# An antibody Fv at the surface of HUB1

The starting design is an antibody Fv that sits across a helical face of the ubiquitin-like modifier HUB1 and its adjoining loops.

Target: MATTTGMIEVIANDRLGTKVRVKCSKEDTVGDLKKLIAAQTGTRFEKIRLKRANREFKNHITLYDYEINDGTCLDLY

Starting design: VH: EVQLVQSGAEVKKPGSSVKVSCKASGYTFTKYYIHWVRQAPGQGLEWIGEIWPRYGITKYNQKFKDRATLTVDKSTSTAYMELSSLRSEDTAVYYCARSGSEEYWGVMGVWGQGTLVTVSS VL: DIQMTQSPSSVSASVGDRVTITCKASQSVDDYLAWYQQKPGKSPKLLIYKTGNLQSGVPSRFSDSGSGTDFTLTISSLQPEDFATYFCQQYDDQSATFGGGTKVEIK

Modelled complex:
């Protein structure tokens, strides 16, 4: 089984305690991550907000630049 | 200049399949959704589905879910729509369209020229 | 699924007229509503998205209003190049639905 360099798993935890696990790249933007979450949940990504410690992440910034790493949990709203 | 150039018109028999291509240029292919929409003669617009080229992730109109297949070839920046089990009511112009921006993926900001598919005996 | 009912199906108008087209959703789509123009033999062209956002290069005589279920597109002073068919589109749910279209014809 081949592994992809730079692939990470991010966990989006909704307000009901449901976890959405997303395989992505650190080079993806937060907007890309929202699109991956939306594909699993059926929500339009434009409606998704992602936070950590009450800080909302901006769509155009990379997961790398926010220091979002493998196993990072984010709050899904 | 952003462009979507589609394959040429096709004439098909009932029961066959058609595969329409959509070659994208002038932008980063993986950053935008590609939508597929059809328009029967004298009729309105009907959404078939969408694909995100970066991950190959698709979403389909339930009406077409069992017959339509959306794919991409990232190396050629080309999207494809295949429709199987064709019937006469599938006669339409088929459009590909790129999303309007990275933030508004549900709207269709740039359209291909359309591909007429005629299904007749 | 969300149905989009567009009216009128056609309108006859003269250059300089104010034209209003309406679109009604079967359930709320908030402001996730777009408008398109299509001339005969041509592909549709995006005019307005997310109610109130005019696409770049679209003349200011085009405007829209509404939220929830009831939306309007207005052409404040019809020009010769505006004779076309107009479609609304909701993109709030997963199945992007278009209205049936309104043909604007020369009187």
């Amino acid at each position: 089984m081949a592994t992809t360099t730079g692939m990470i798993e991010v966990i989006a935890n909704d307000r009901l305690g449901t976890k959405v696990r997303v395989k992505c790249s650190k080079e993806d933007t937060v907007g890309d991550l929202k699109k991956l979450i939306a594909a699993q949940t059926g929500t339009r990504f434009e409606k998704i907000r992602l936070k950590r410690a009450n800080r909302e992440f901006k769509n155009h910034i990379t997961l790398y630049d926010y220091e979002i790493n493998d196993g990072t949990c984010l709050d899904l709203y | 200049e952003v462009q979507l150039v589609q394959s040429g018109a096709e004439v098909k028999k009932p029961g066959s399949s058609v595969k329409v291509s959509c070659k994208a240029s002038g932008y980063t292919f993986t950053k935008y959704y590609i939508h597929w929409v059809r328009q029967a003669p004298g009729q309105g617009l009907e959404w078939i589905g969408e694909i995100w080229p970066r991950y190959g992730i698709t979403k389909y109109n339930q009406k077409f879910k069992d017959r339509a297949t959306l794919t991409v070839d990232k190396s050629t920046s080309t999207a494809y729509m295949e429709l199987s089990s064709l019937r006469s009511e599938d006669t339409a112009v088929y459009y590909c369209a790129r999303s309007g921006s990275e933030e508004y993926w549900g709207v269709m900001g740039v359209w291909g020229q359309g591909t007429l598919v005629t299904v007749s005996s | 699924d969300i149905q989009m009912t567009q009216s009128p199906s056609s309108v006859s108008a003269s250059v300089g007229d104010r034209v209003t087209i309406t679109c009604k959703a079967s359930q709320s789509v908030d402001d996730y509503l777009a408008w398109y123009q299509q001339k005969p033999g041509k592909s549709p062209k995006l005019l307005i998205y997310k109610t109130g956002n005019l696409q770049s290069g679209v003349p200011s005589r085009f405007s829209d209003s509404g939220s929830g279920t009831d939306f309007t597109l207005t052409i404040s002073s019809l020009q010769p190049e505006d004779f076309a068919t107009y479609f609304c589109q909701q993109y709030d749910d997963q199945s992007a639905t278009f209205g049936g279209g309104t043909k604007v014809e020369i009187k």

Numbering is sequential along each chain. Binder residues are marked heavy or light, and the rest belong to the target.

Heavy Trp52, Tyr55 and Ile57 lie along the target helix carrying Asp32, Lys35, Leu36 and Ala39, while heavy Trp105 rests against target Lys35 and Phe45. Salt bridges join heavy Arg54 to target Asp28, heavy Glu50 to target Arg44, and light Asp92 to target Lys47.

All structures here are computed, and every outcome is judged from a predicted interface rather than measured. Each candidate is built on the working design, the best so far.

## The helical face and the loops beside it

The first candidate changes heavy Tyr55 to Val and light Tyr32 to Lys, and predicted affinity falls sharply. Heavy Tyr55 hydrogen-bonds to target Asp28 and lies against Leu36, while light Tyr32 rests on target Lys47. Valine cannot offer that bond, and lysine may repel Lys47. These remain guesses, since the candidate cannot be placed reliably on the target.

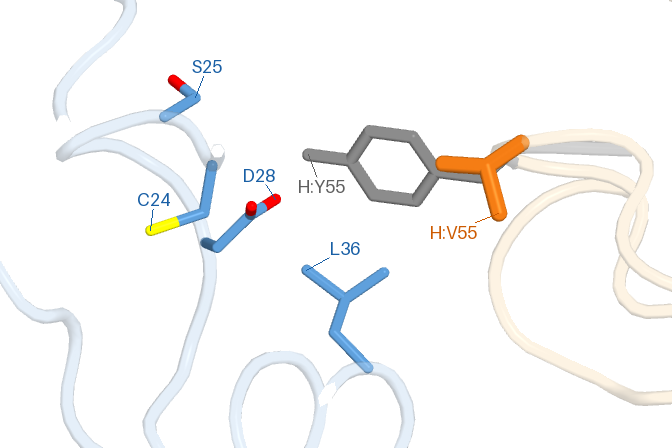
Heavy Tyr55 to Val is overlaid on the earlier pose near target Cys24, Ser25, Asp28 and Leu36, with the old side chain gray, the new orange and the target blue. Each close-up shows one of several predicted models, with close polar atoms joined by dashes; a bond that most other predictions lack is treated as absent in the text.

Changing heavy Tyr33 to Glu is expected to help. The tyrosine only grazes target Lys35, and the glutamate only grazes Arg44, but the backbone of heavy Glu102 gains a hydrogen bond to Lys35. The replacement may let neighbouring loops settle better, though its own contacts explain little. It enters the working design.

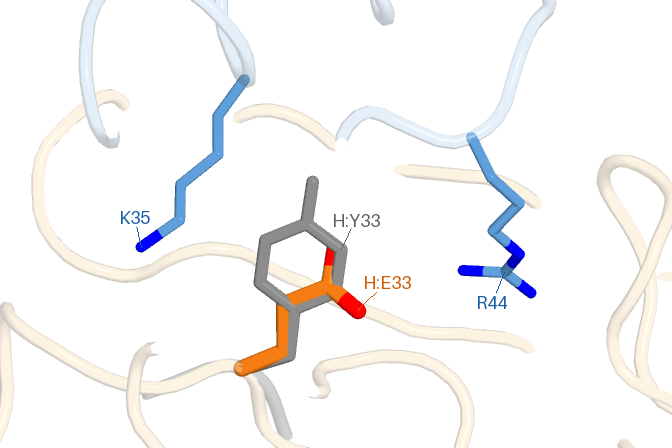
Heavy Tyr33 to Glu is shown with target Lys35 and Arg44.

With heavy Glu103 to Asp and light Gln94 to Thr, predicted affinity holds about steady. The shorter aspartate loses a hydrogen bond and packing with target His60. Threonine gives up hydrogen bonds to the backbone of target Gly42 and Thr43 but lies against both, which may compensate. Neither replacement is kept.

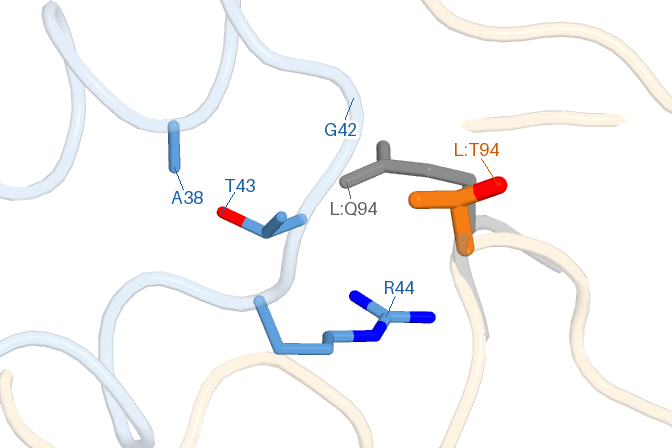
Light Gln94 to Thr appears beside target Ala38, Gly42, Thr43 and Arg44.

## Around heavy CDR3 and target Glu46

Predicted affinity falls when heavy Glu102 to Ile is paired with heavy Gly106 to Lys. Isoleucine preserves the backbone hydrogen bond to target Lys35, whereas lysine loses the one glycine makes to Glu46. Glycine may permit a close approach that a larger residue cannot, although the pairing leaves the cause open.

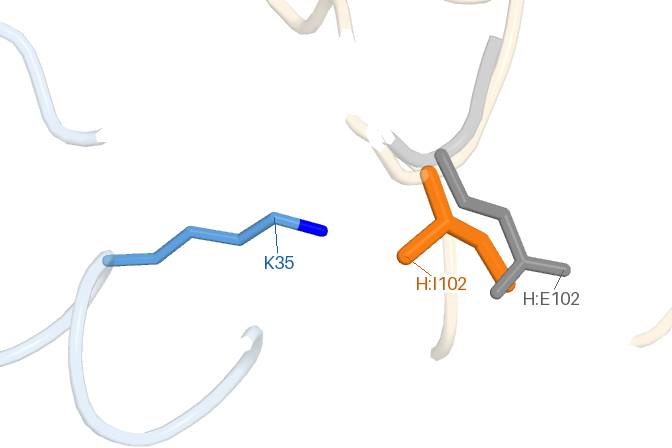
Heavy Glu102 to Ile is shown with target Lys35.

Heavy Glu103 to Arg with heavy Tyr104 to Phe is expected to hurt. Arginine loses the glutamate's hold on target His60, while either ring at heavy 104 merely brushes Glu46. Heavy Trp105 also loses its backbone hydrogen bond to Glu46, suggesting a disturbance that spreads along the loop.

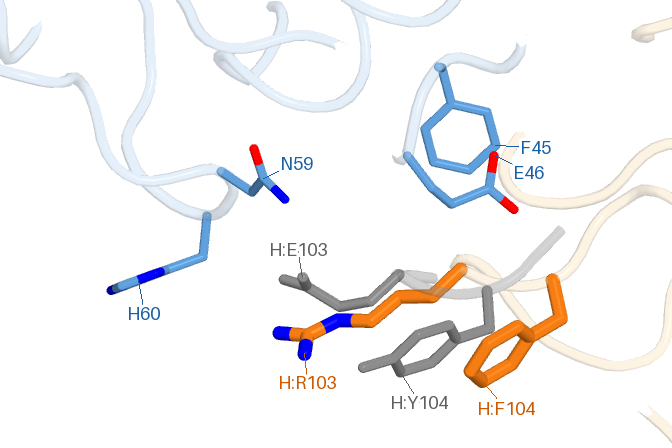
Heavy Glu103 to Arg and heavy Tyr104 to Phe appear with target Phe45, Glu46, Asn59 and His60.

The next candidate takes heavy Arg54 to Lys and heavy Trp105 to Thr, and predicted affinity rises. Lysine keeps the salt bridge to target Asp28 and also reaches Asp32. Threonine gives up packing on Lys35 but stays against Phe45, adding a side-chain hydrogen bond to Glu46.

Target Lys35 now forms a salt bridge with heavy Glu33 and bonds to the backbone of heavy Lys31 instead of heavy Glu102. Removing the bulky ring may free it to meet these partners, but neither replacement is tested alone. Both are carried forward.

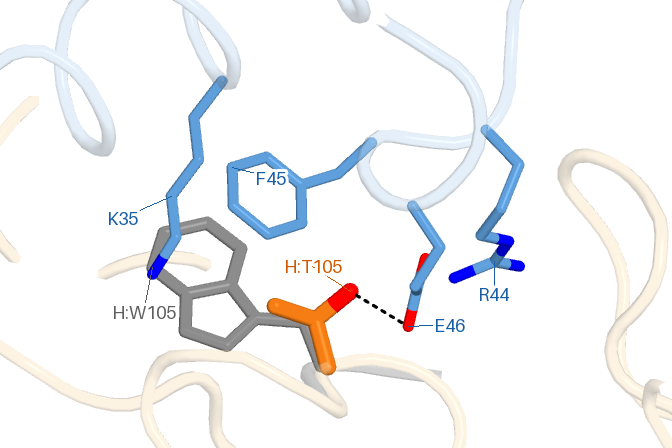
Heavy Trp105 to Thr is shown among target Lys35, Arg44, Phe45 and Glu46.

## The target's Lys47, Lys35 and Arg44

Light Asp92 to Ser leaves predicted affinity essentially unchanged. The salt bridge to target Lys47 becomes a hydrogen bond, and the backbone bond persists. A neutral polar partner seems sufficient here, though the working design retains aspartate.

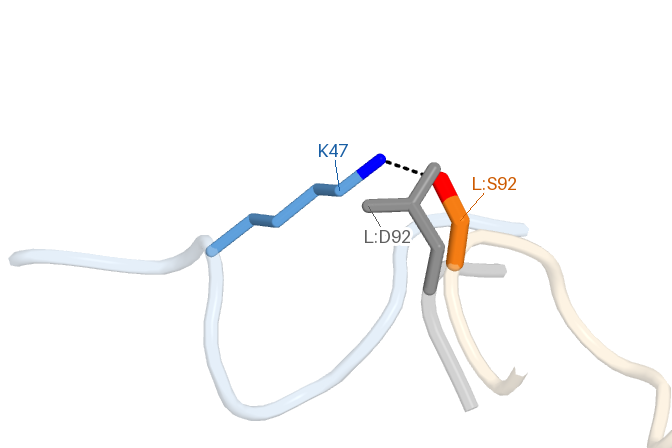
Light Asp92 to Ser appears beside target Lys47.

Combining heavy Glu33 to Asp with heavy Trp52 to Phe is expected to hurt. Aspartate keeps the salt bridge to target Lys35 but no longer lies along it. Phenylalanine covers Lys35 without the tryptophan's reach to Asp32 and Leu36. Backbone bonds from heavy Lys31 and light Ser95 also disappear. Shrinking both side chains may loosen the fit, despite new packing by heavy Ile57.

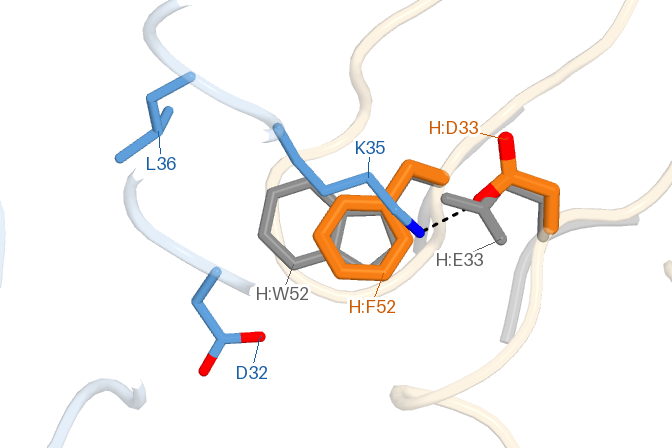
Heavy Trp52 to Phe and heavy Glu33 to Asp are shown with target Asp32, Lys35 and Leu36.

Predicted affinity rises with heavy Ile57 to Val and light Ala96 to Leu. Valine meets target Ala39 more lightly than isoleucine does. Leucine reaches Arg44, where alanine has no stable contact, and light Tyr91 settles against Glu46. Nonpolar support for the arginine's long side chain plausibly contributes, though its share is not isolated. Both replacements join the working design.

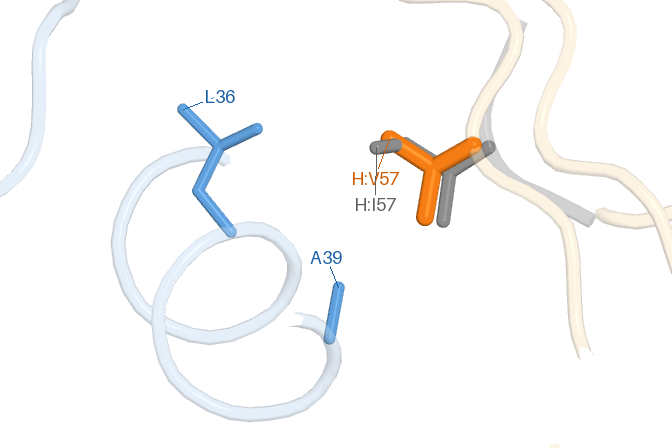
Heavy Ile57 to Val appears with target Leu36 and Ala39.

On its own, heavy Glu50 to Met is expected to hurt. The salt bridge to target Arg44 vanishes, and uncharged methionine finds no lasting partner. Heavy Glu33 also lets go of Lys35, so the acid at heavy 50 may both pair with the arginine and help position its neighbours.

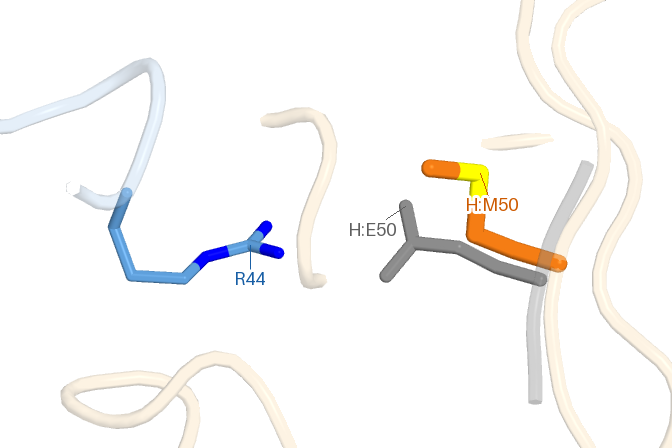
Heavy Glu50 to Met is shown with target Arg44.

For heavy Glu102 to Arg with light Leu96 to Thr, predicted affinity falls. Both residues at heavy 102 make only glancing contacts, though arginine puts positive charge near target Lys35. Threonine loses the leucine's packing on Arg44, and light Tyr91 comes off Glu46. This fits a need for reach at light 96 without proving it.

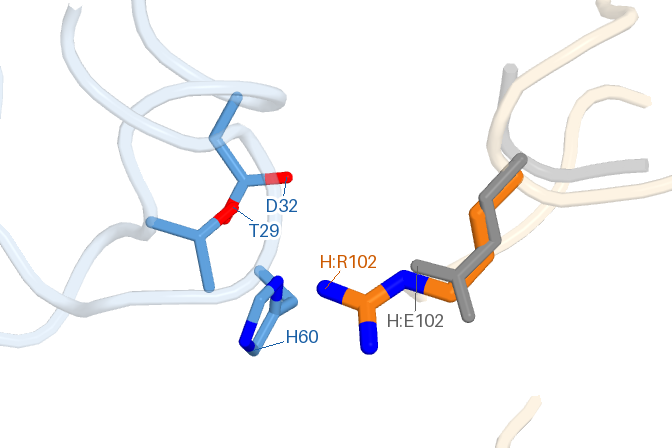
Heavy Glu102 to Arg appears near target Thr29, Asp32 and His60.

Heavy Glu33 to Phe is expected to make little difference. The ring still lies against target Lys35, without the salt bridge. Meanwhile heavy Val57 gains packing on Ala39, heavy Glu103 meets Phe45, and heavy Glu102 regains its backbone bond to Lys35. Such adjustments apparently offset the lost charge pair. The working design keeps glutamate.

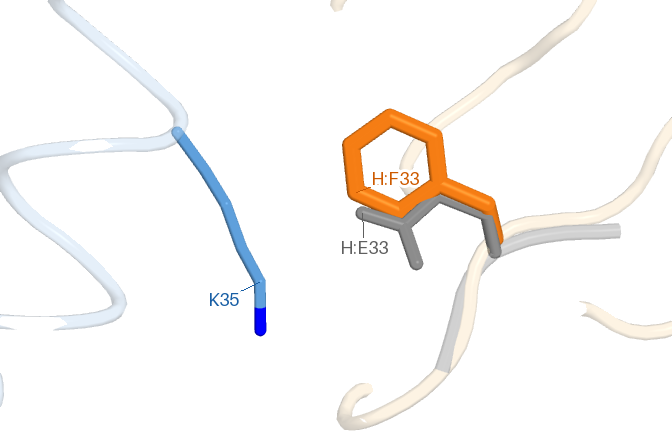
Heavy Glu33 to Phe is shown beside target Lys35.

## Heavy CDR2 and the target's Gly42 loop

When heavy Trp52 to Phe comes with light Gln94 to Asp, predicted affinity rises. Phenylalanine holds target Asp32 and Lys35 but leaves Leu36, which heavy Val57 now covers along with Ala39. Aspartate keeps the backbone bond to Arg44, adds a salt bridge to it and lies against Gly42 and Thr43.

The new charge pair is a plausible cause, especially as the same phenylalanine appeared in a poorer candidate earlier. Its neighbours were different then, however, so the credit cannot be assigned. Both replacements are kept.

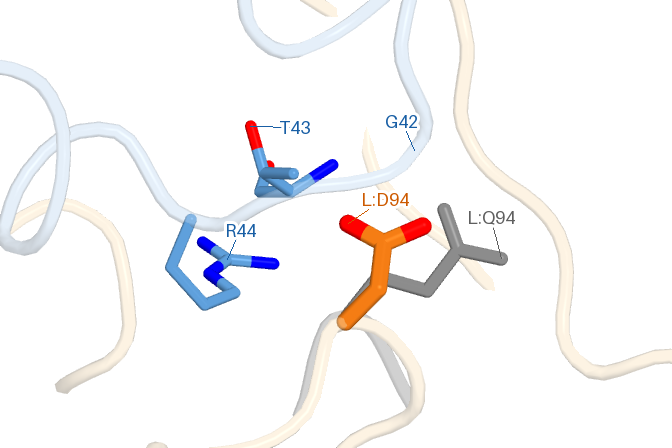
Light Gln94 to Asp appears with target Gly42, Thr43 and Arg44.

Heavy Phe52 to Ile together with heavy Lys59 to Leu is expected to hurt. Isoleucine retains target Lys35 but loses Asp32. Leucine removes a positive charge near Arg44, yet sacrifices packing on Ala38 and a hydrogen bond to the Thr43 backbone. Heavy Val57 also loses its packing on the helix. These losses seem to outweigh any relief from repulsion.

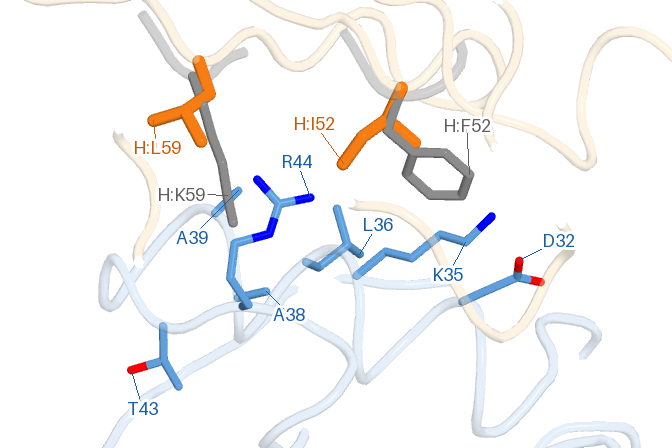
Heavy Lys59 to Leu and heavy Phe52 to Ile are shown with target Asp32, Lys35, Leu36, Ala38, Ala39, Thr43 and Arg44.

## The heavy loops from target Asp28 to Glu46

With heavy Glu102 to Trp and heavy Gly106 to Leu, predicted affinity falls steeply. The original residues bond through their backbones to target Lys35 and Glu46, respectively. Added bulk may distort the loop, but the modelled placement is too uncertain to show any new contacts.

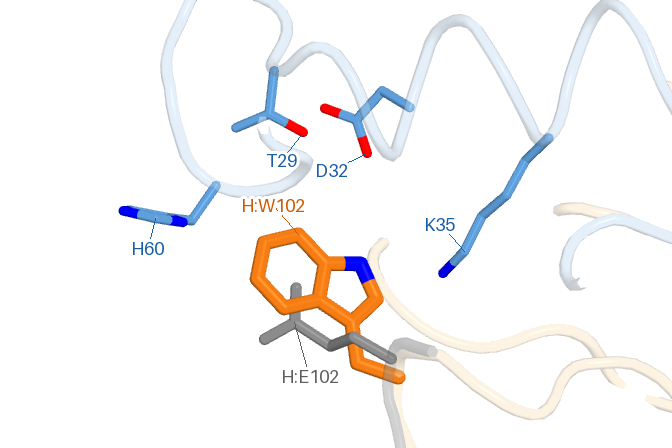
Heavy Glu102 to Trp appears with target Thr29, Asp32, Lys35 and His60.

Taking heavy Lys54 to Arg and heavy Gly100 to Ile is expected to hurt. Arginine keeps the salt bridges to target Asp28 and Asp32, and neither residue at heavy 100 has a stable target contact. The contacts do not explain this result.

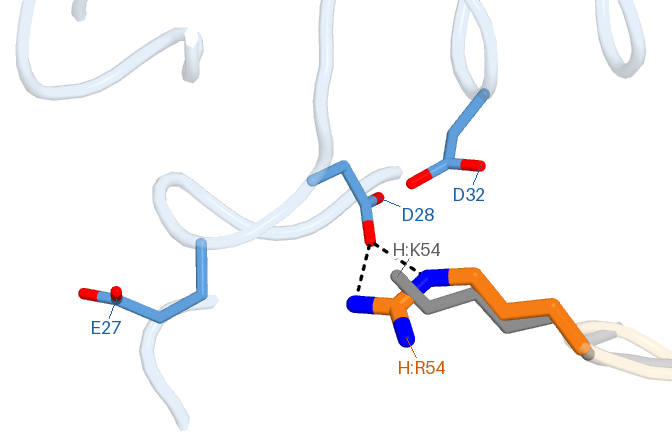
Heavy Lys54 to Arg is shown near target Glu27, Asp28 and Asp32.

Predicted affinity falls for heavy Lys31 to Ala with light Leu96 to Ile. Alanine preserves the backbone bond to target Lys35. Isoleucine only skims Arg44, where leucine fits closely, and heavy Thr105 loses its hydrogen bonds to that arginine. Side-chain shape at light 96 may therefore matter, although the heavy replacement could contribute.

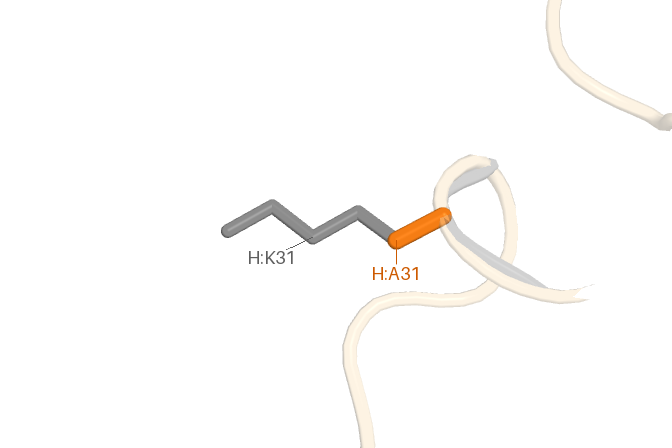
Heavy Lys31 to Ala is shown with no target residue near enough to draw.

Heavy Glu50 to Gln with heavy Thr105 to His is expected to hurt greatly. Glutamine reduces the salt bridge with target Arg44 to a hydrogen bond. Histidine lies against Lys35 and Phe45 and keeps the backbone bond to Glu46, but loses threonine's other bonds to Arg44 and Glu46. Heavy Glu33 also parts from Lys35. Disturbing both basic target residues at once may explain the size of the fall.

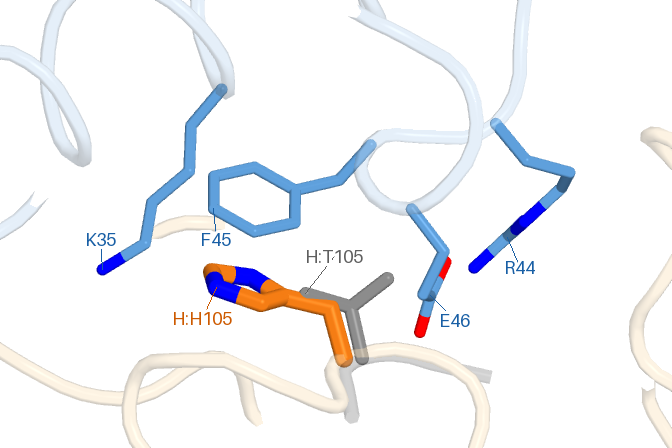
Heavy Thr105 to His appears among target Lys35, Arg44, Phe45 and Glu46.

## The whole interface

The best design overall carries heavy Glu33, Phe52, Lys54, Val57 and Thr105, with light Asp94 and Leu96. Its predicted affinity is far above that of the start, and its interface is modelled with confidence.

Final design: VH: EVQLVQSGAEVKKPGSSVKVSCKASGYTFTKYEIHWVRQAPGQGLEWIGEIFPKYGVTKYNQKFKDRATLTVDKSTSTAYMELSSLRSEDTAVYYCARSGSEEYTGVMGVWGQGTLVTVSS VL: DIQMTQSPSSVSASVGDRVTITCKASQSVDDYLAWYQQKPGKSPKLLIYKTGNLQSGVPSRFSDSGSGTDFTLTISSLQPEDFATYFCQQYDDDSLTFGGGTKVEIK

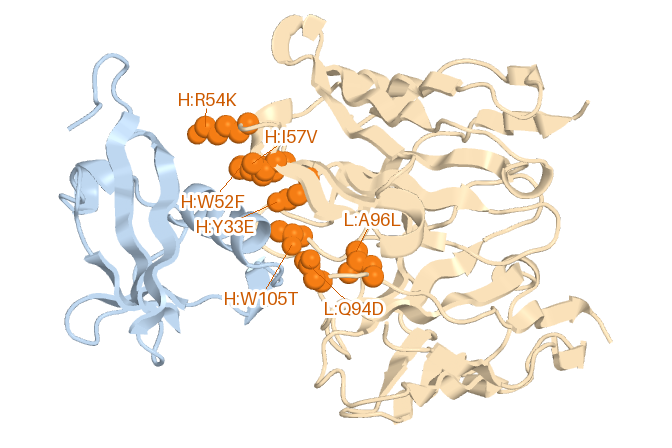
The final complex shows the target in pale blue and the binder in pale orange, with side chains that differ from the start as orange spheres.

The predictions favor surrounding target Arg44 with acids and close packing: heavy Glu50 and light Asp94 for charge, light Leu96 for shape, and a small hydroxyl-bearing residue at heavy 105 that also bonds to Glu46. Of these, only heavy Glu50 is tested alone.

Along the helix, they favor an aromatic ring at heavy 52, a compact nonpolar residue at heavy 57, and heavy Lys54 and Tyr55 facing the acidic patch around target Asp28. Heavy 33 can meet target Lys35 with glutamate or phenylalanine, and light 92 can meet Lys47 with aspartate or serine.

The predictions argue against removing the charge at heavy 50. On the less direct evidence of paired replacements, they also discourage threonine or isoleucine at light 96, loss of the rings at heavy 52 and 55, and bulky side chains in place of heavy Gly100 or Gly106.